Scientist: The target is penicillinase repressor: MANKQVEISMAEWDVMNIIWGKKSVSANEIVVEIQKYKEVSDKTIRTLITRLYKKEIIKRYKSENIYFYSSNIKEDDIKMKTAKTFLNKLYGGDMKSLVLNFAKNEELNNKEIEELRDILNDISKK

Our starting minibinder is: HSEKEELQKEIDEAVTEIIAFLLEVIAASDSLRISQFALDQAVFAVQLFPSVAGKAIDQTKKEVEKSKGNPQLYGTFVQLLERLEAIKKKNN

The predicted pose of the binder on its target:
């Protein structure tokens, strides 16, 4: 559905922030900018770019045999929607539940989620 | 008048509290993947709510000082501090 295609992961936000900041960028530029802050492979970043393109969240044009990407969505609109979702989860549950909910949508495996749950329980019991 | 300001203050306090909670996760975890997740989540919260960046930076600076006896933990908090300061600079 269209609403599900607008959902952006934390990793995909890194890509979007570069695109919004530069308005039109190549994949190589996106890779360089993200790798200034994260230890993540070129291949992983290119996969994120492709996923955003297939979701129609970004668009591309070809110049001199290089693809340049720009956003189909306004930064302020999606930030507002995401902030509202964040607040709804925060006020709909406790902090432990919020953090665990986000952990399930990221790349932690079941063992790591249970370790995180144990840490959160220890912190919250005070 | 003050209702809008009180709502924004409540939101900022709640987001600041979640960030403090994530810093405790970093300090309590022996797992690099859990620490990286908590770091990324704290950065993400500040990106969504830039008004809390100053408080988040101040709190992270305290964690940097407290972690000097633990090189791995110190490095994680320094990384977080650098990312938060970059967000604040971008939004100026």
């Amino acid at each position: 559905m269209a609403n599900k295609q607008v959902e952006i992961s934390m990793a995909e936000w890194d890509v979007m922030n570069i695109i919004w900041g530069k308005k039109s960028v190549s994949a190589n530029e996106i890779v360089v900018e993200i790798q200034k802050y994260k230890e993540v492979s070129d291949k992983t970043i290119r996969t994120l770019i492709t996923r955003l393109y297939k979701k129609e969240i970004i668009k591309r044009y070809k110049s001199e045999n290089i693809y340049f990407y720009s956003s189909n969505i306004k930064e302020d609109d999606i930030k507002m929607k995401t902030a509202k979702t964040f607040l709804n989860k925060l006020y709909g549950g406790d902090m432990k539940s919020l953090v665990l909910n986000f952990a399930k949508n990221e790349e932690l495996n079941n063992k790591e989620i249970e370790e995180l749950r144990d840490i959160l329980n220890d912190i919250s019991k005070k | 008048h003050s209702e809008k300001e009180e709502l924004q203050k409540e939101i900022d306090e709640a987001v600041t509290e979640i960030i403090a909670f994530l810093l405790e996760v970093i300090a309590a975890s022996d797992s690099l993947r859990i620490s990286q997740f908590a770091l990324d989540q704290a950065v993400f919260a500040v990106q969504l709510f830039p008004s809390v960046a100053g408080k988040a930076i101040d709190q992270t600076k305290k964690e940097v000082e407290k972690s000097k006896g633990n090189p791995q933990l110190y490095g994680t908090f320094v990384q977080l501090l650098e990312r938060l300061e970059a967000i604040k600079k971008k939004n100026n």

Every structure and binding outcome here is predicted by modelling, not measured.

What does Q41R do? Binder Q41, in helix 2, rests against target M10 and F102.

Colleague: The predicted effect is negative, so the starting design remains our baseline. Arginine keeps M10 but loses F102, probably because a long, charged side chain suits this nonpolar spot poorly.

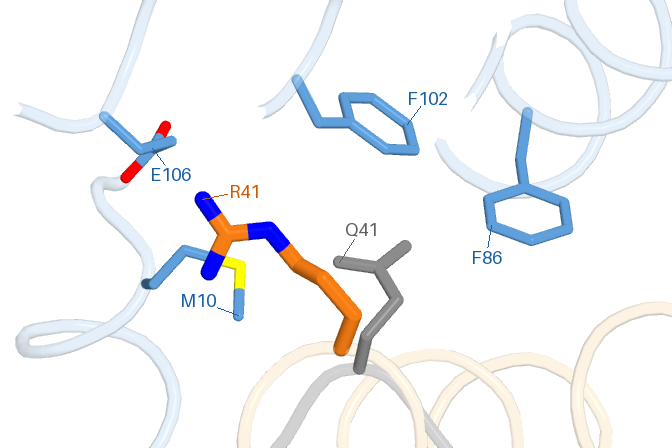
Q41R is shown with the old side chain gray, the new one orange, and target M10, F86, F102 and E106 blue. These views use one predicted model apiece and draw its polar contacts as dashes; the text follows the consensus of the predictions, so the two can differ.

Scientist: And F21L/D40R? Binder F21, in helix 1, touches target M95, K96, V99, L120 and I123, while D40, in helix 2, forms a salt bridge with target K38.

Colleague: Predicted binding hardly changes, and neither substitution is kept. Leucine gives up K96 and V99, while arginine pairs with target E107 instead. Either both are tolerated or their effects cancel.

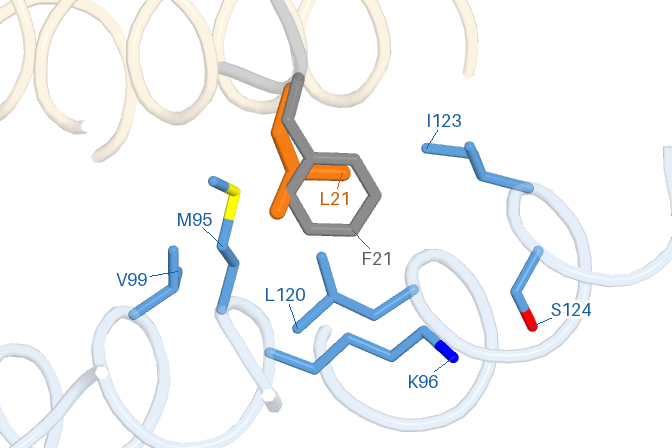
F21L is shown with target M95, K96, V99, L120 and I123.

Scientist: What about F37V/L48Q, in helix 2? Binder F37 nestles among target M10, V99, F102, A103, E106, L108 and L116, and L48 meets target T82 and F86.

Colleague: This mutant is predicted to bind far more weakly and is dropped. It cannot be placed reliably on the target, so its contacts are unknown. Shrinking one hydrophobic anchor and making another polar could each contribute.

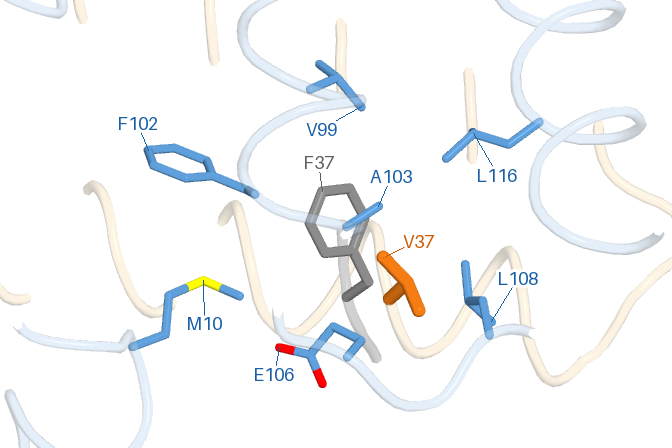
The F37V site is shown with target M10, V99, F102, L108 and L116.

Scientist: Does E10A matter? Binder E10, in helix 1, only grazes target Y91.

Colleague: The predicted effect is neutral, so the baseline stands. Alanine also just brushes Y91, suggesting that this side chain contributes little.

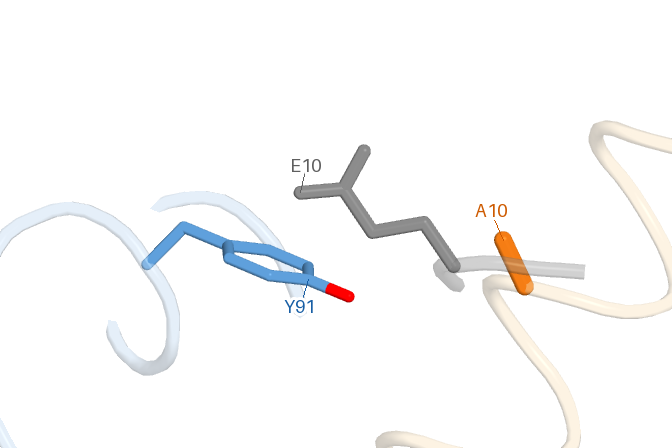
E10A is shown beside target Y91.

Scientist: How about I18F? Binder I18, in helix 1, lies against target F86, M95 and L98.

Colleague: It is predicted to bind more tightly and becomes the baseline. The ring keeps those partners and adds target L90 and V99, although binder L22 loses V99. Phenylalanine probably fills this hydrophobic hollow more completely.

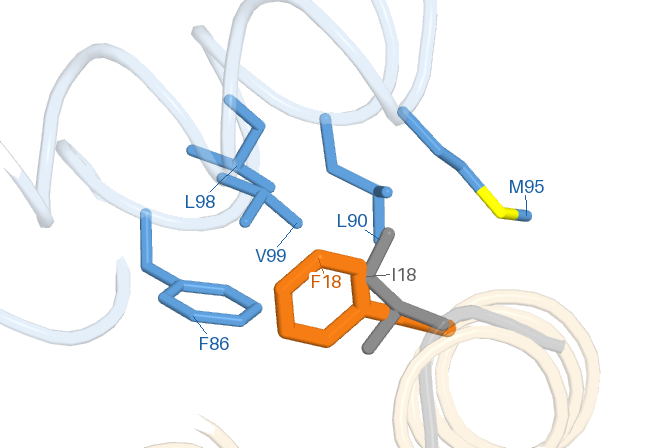
I18F is shown among target F86, L90, M95, L98 and V99.

Scientist: What happens with A14P? Binder A14, in helix 1, contacts target L90 and Y91.

Colleague: Predicted binding is about the same, and alanine stays. Proline touches the same residues. It usually strains a helix, but no net cost shows here.

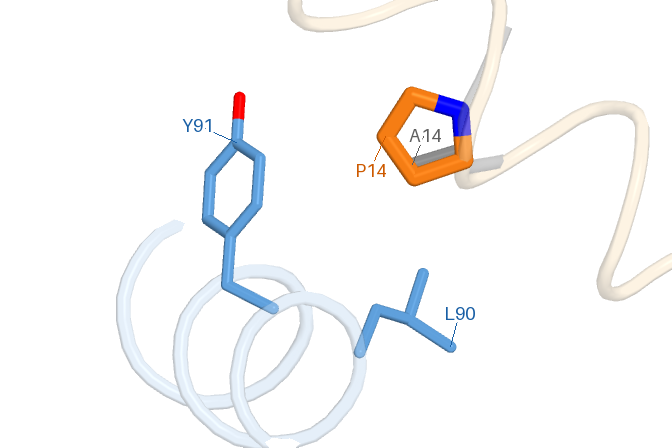
A14P is shown with target L90 and Y91.

Scientist: And K4D/A45T? Binder K4, in helix 1, has no lasting target contact, while A45, in helix 2, touches target F86.

Colleague: The predicted effect is positive, and both substitutions join the baseline. Aspartate makes no lasting contact either, threonine still meets F86, and binder L48 loses F86. These contacts don't explain the gain, and neither substitution can be credited alone.

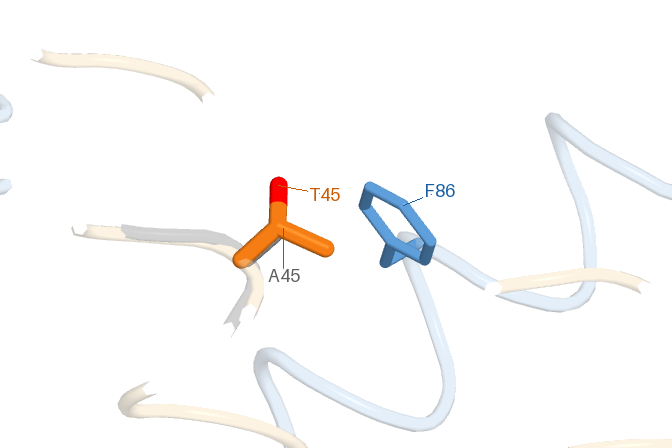
A45T is shown beside target F86.

Scientist: What of F18M/F21V? Binder F18 meets target F86, L90, M95, L98 and V99, and F21 spans target M95, K96, V99, L120 and I123.

Colleague: Little change is predicted, so both phenylalanines stay. Methionine loses L90 and V99, and valine keeps only M95. Nearby contacts shift, with binder L22 regaining V99, but they don't clearly explain why the losses cost so little.

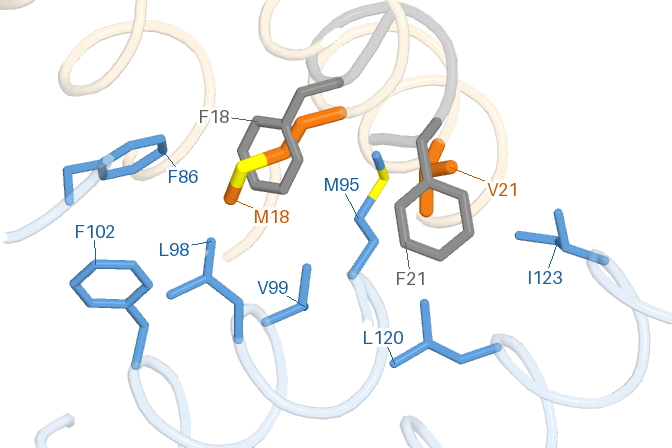
F18M/F21V is shown with target F86, M95, L98, V99, L120 and I123.

Scientist: How does A14P fare on this baseline, where binder A14 touches only target Y91?

Colleague: Again the predicted effect is neutral, and it isn't kept. Proline adds target L90, a gain perhaps offset by helix strain.

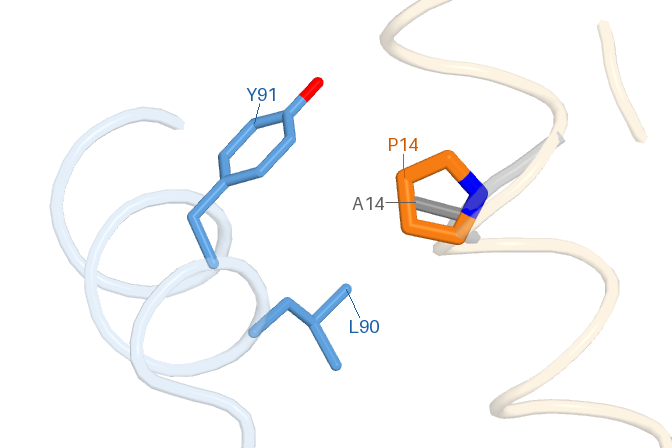
A14P is shown near target L90 and Y91.

Scientist: And E17I/D40F? Binder E17, in helix 1, leans on target M95, while D40 touches target M10 and pairs with K38.

Colleague: Modelled binding holds level, leaving the baseline unchanged. Isoleucine keeps M95, and phenylalanine lies along K38 without a charge pair. That salt bridge seems dispensable.

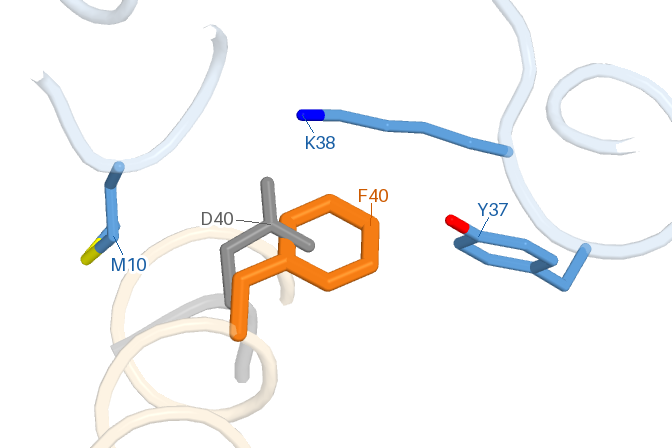
D40F is shown with target M10, Y37 and K38.

Scientist: What does E24Y/Q47R do? Binder E24, in helix 1, contacts target I123, and Q47, in helix 2, skims target N17.

Colleague: The mutant is predicted to bind more weakly and is set aside. Tyrosine adds target I119, and arginine forms a salt bridge with target D14. However, binder F21, V25 and R33 lose target V99, I123 and L108, respectively, so the new contacts may come at their neighbours' expense.

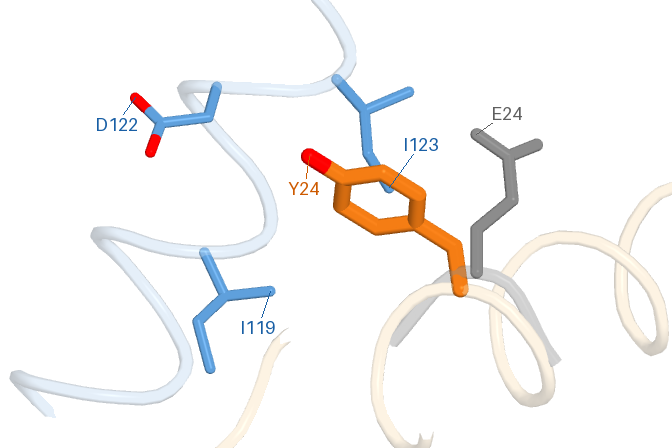
E24Y is shown with target I119, D122 and I123.

Scientist: What about the reversal F18I? Binder F18 still sits among target F86, L90, M95, L98 and V99.

Colleague: Here the predicted effect is negative, so phenylalanine stays. Isoleucine misses V99, and binder E10 and A14 lose their contacts with target Y91. This supports the idea that the ring fills the site better.

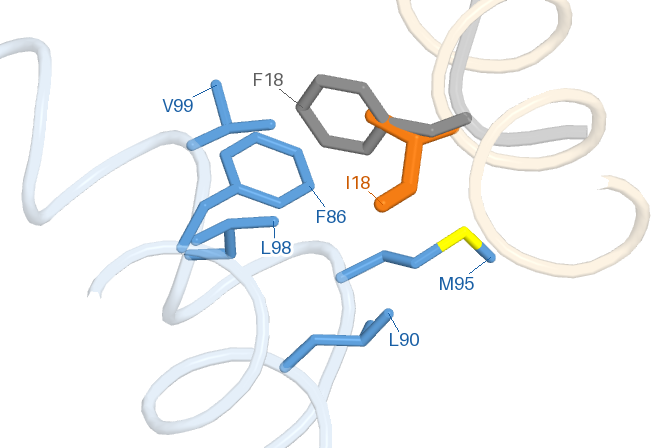
F18I is shown among target F86, L90, M95, L98 and V99.

Scientist: And F21Y/F37Y? Binder F21 covers the target patch around M95 and L120, while F37 occupies the target pocket that includes V99, F102 and L108.

Colleague: No real difference is predicted, and neither is adopted. Binder Y21 keeps the same partners, while binder Y37 trades packing against V99 for hydrogen bonds to the target backbone at V99 and A103. Those bonds may merely repay the cost of burying a hydroxyl.

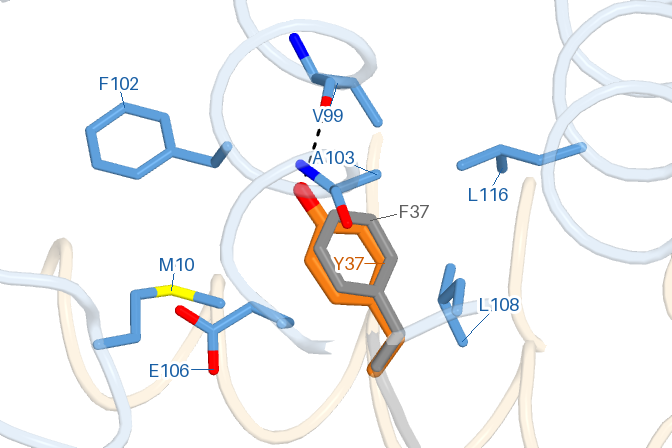
F37Y is shown with target M10, V99, F102, A103, E106 and L108.

Scientist: How about E24R/F37Y? Binder E24 touches target I123, and F37 sits in that same pocket.

Colleague: Predicted binding matches the baseline, which stays. Arginine keeps I123 and hydrogen-bonds to its backbone. Tyrosine repeats its backbone bonds but loses packing against target V99 and E106. Extra hydrogen bonds apparently bring no net benefit here.

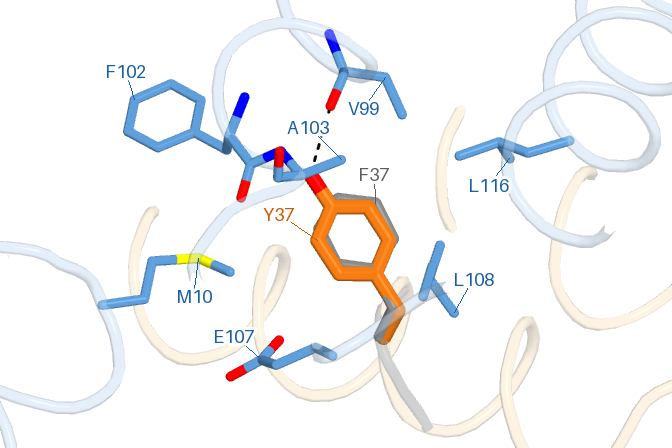
F37Y is shown with target V99, F102, A103, E107, L108 and L116.

Scientist: What happens with S31N/Q41A? Binder S31, in a loop, scarcely reaches target E115, and Q41 rests against target M10 and F102.

Colleague: This mutant is predicted to bind more tightly and becomes the baseline. Asparagine hydrogen-bonds to E115, alanine keeps M10 and F102, and binder F18 now reaches F102 too. The new bond could help, as could a small nonpolar residue in a hydrophobic spot, but their contributions can't be separated.

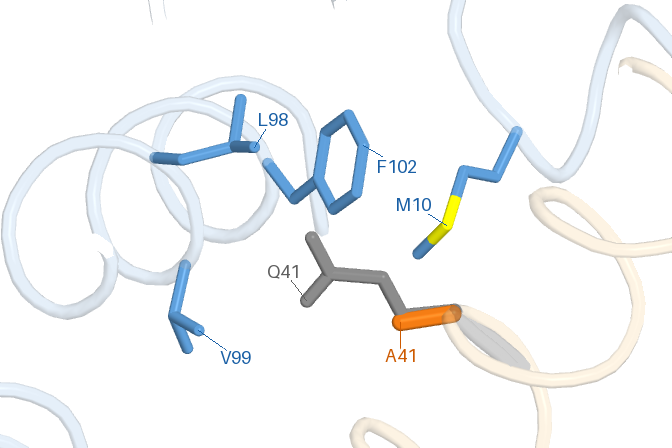
Q41A is shown with target M10, L98, V99 and F102.

Scientist: And F44I/L48I, in helix 2? Binder F44 contacts target M10, W13 and F102, while L48 meets target W13, T82 and F86.

Colleague: The predicted effect is strongly negative, so neither is kept. Binder I44 loses F102, I48 exchanges F86 for target A83, and binder A41 loses M10. Isoleucine branches close to the backbone and probably fits these aromatic residues poorly, though either substitution could dominate.

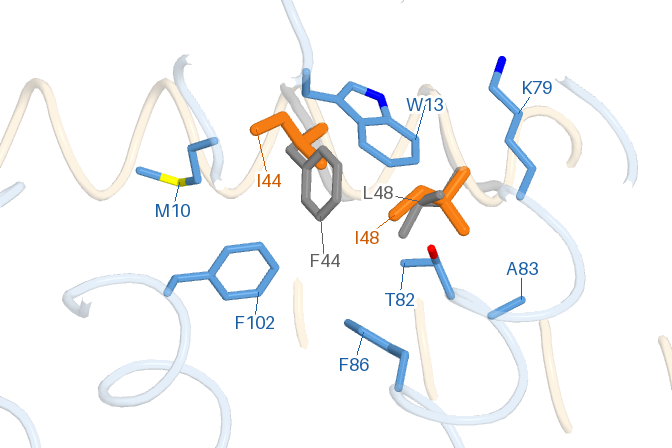
F44I/L48I is shown with target M10, W13, T82, A83, F86 and F102.

Scientist: What about L22H/R83V? Binder L22, in helix 1, grazes target V99. Binder R83, in helix 4, forms a salt bridge with target D14 and lies against target Y37.

Colleague: It is predicted to bind much more weakly, and the baseline stands. Histidine still just brushes V99, while valine loses the salt bridge and hardly reaches Y37. Those losses may matter, or polar histidine may disturb the binder's own packing.

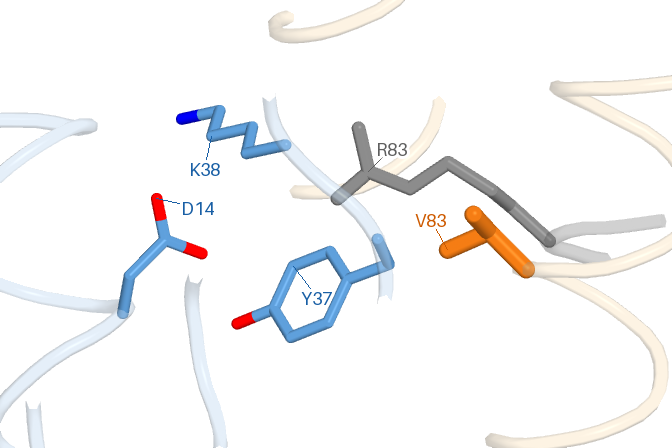
R83V is shown with target D14, Y37 and K38.

Scientist: Which design comes out best overall?

Colleague: The one carrying K4D/I18F/S31N/Q41A/A45T, predicted to bind far more tightly than the start: HSEDEELQKEIDEAVTEFIAFLLEVIAASDNLRISQFALDAAVFTVQLFPSVAGKAIDQTKKEVEKSKGNPQLYGTFVQLLERLEAIKKKNN

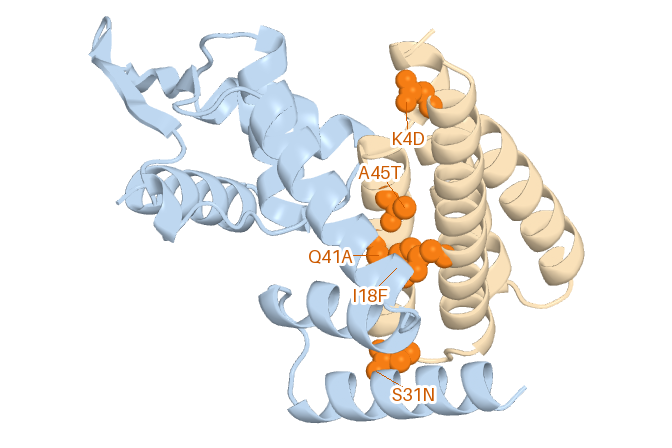
The final complex is shown with the target pale blue, the binder pale orange, and side chains that differ from the start as orange spheres.

Scientist: So what does this target want from a binder?

Colleague: The predictions favor a broad hydrophobic face on helices 1 and 2. Binder position 18 prefers phenylalanine to isoleucine, reaching from target F86 to V99. Position 37 suits an aromatic ring, phenylalanine or tyrosine, beside target F102 and L108. Binder F44 and L48 cover target M10, W13 and F86, while position 21 appears to tolerate smaller hydrophobic residues.

They also favor a small alanine at binder 41 together with a hydrogen-bonding asparagine at 31, and threonine at 45 together with aspartate at 4, each supported only as a pair. Binder positions 10, 14, 17 and 40 look permissive.

The predictions argue against arginine at 41 and against the pairs F37V/L48Q, F44I/L48I, L22H/R83V and E24Y/Q47R. Preserving the hydrophobic fit looks more dependable than simply adding salt bridges or hydrogen bonds.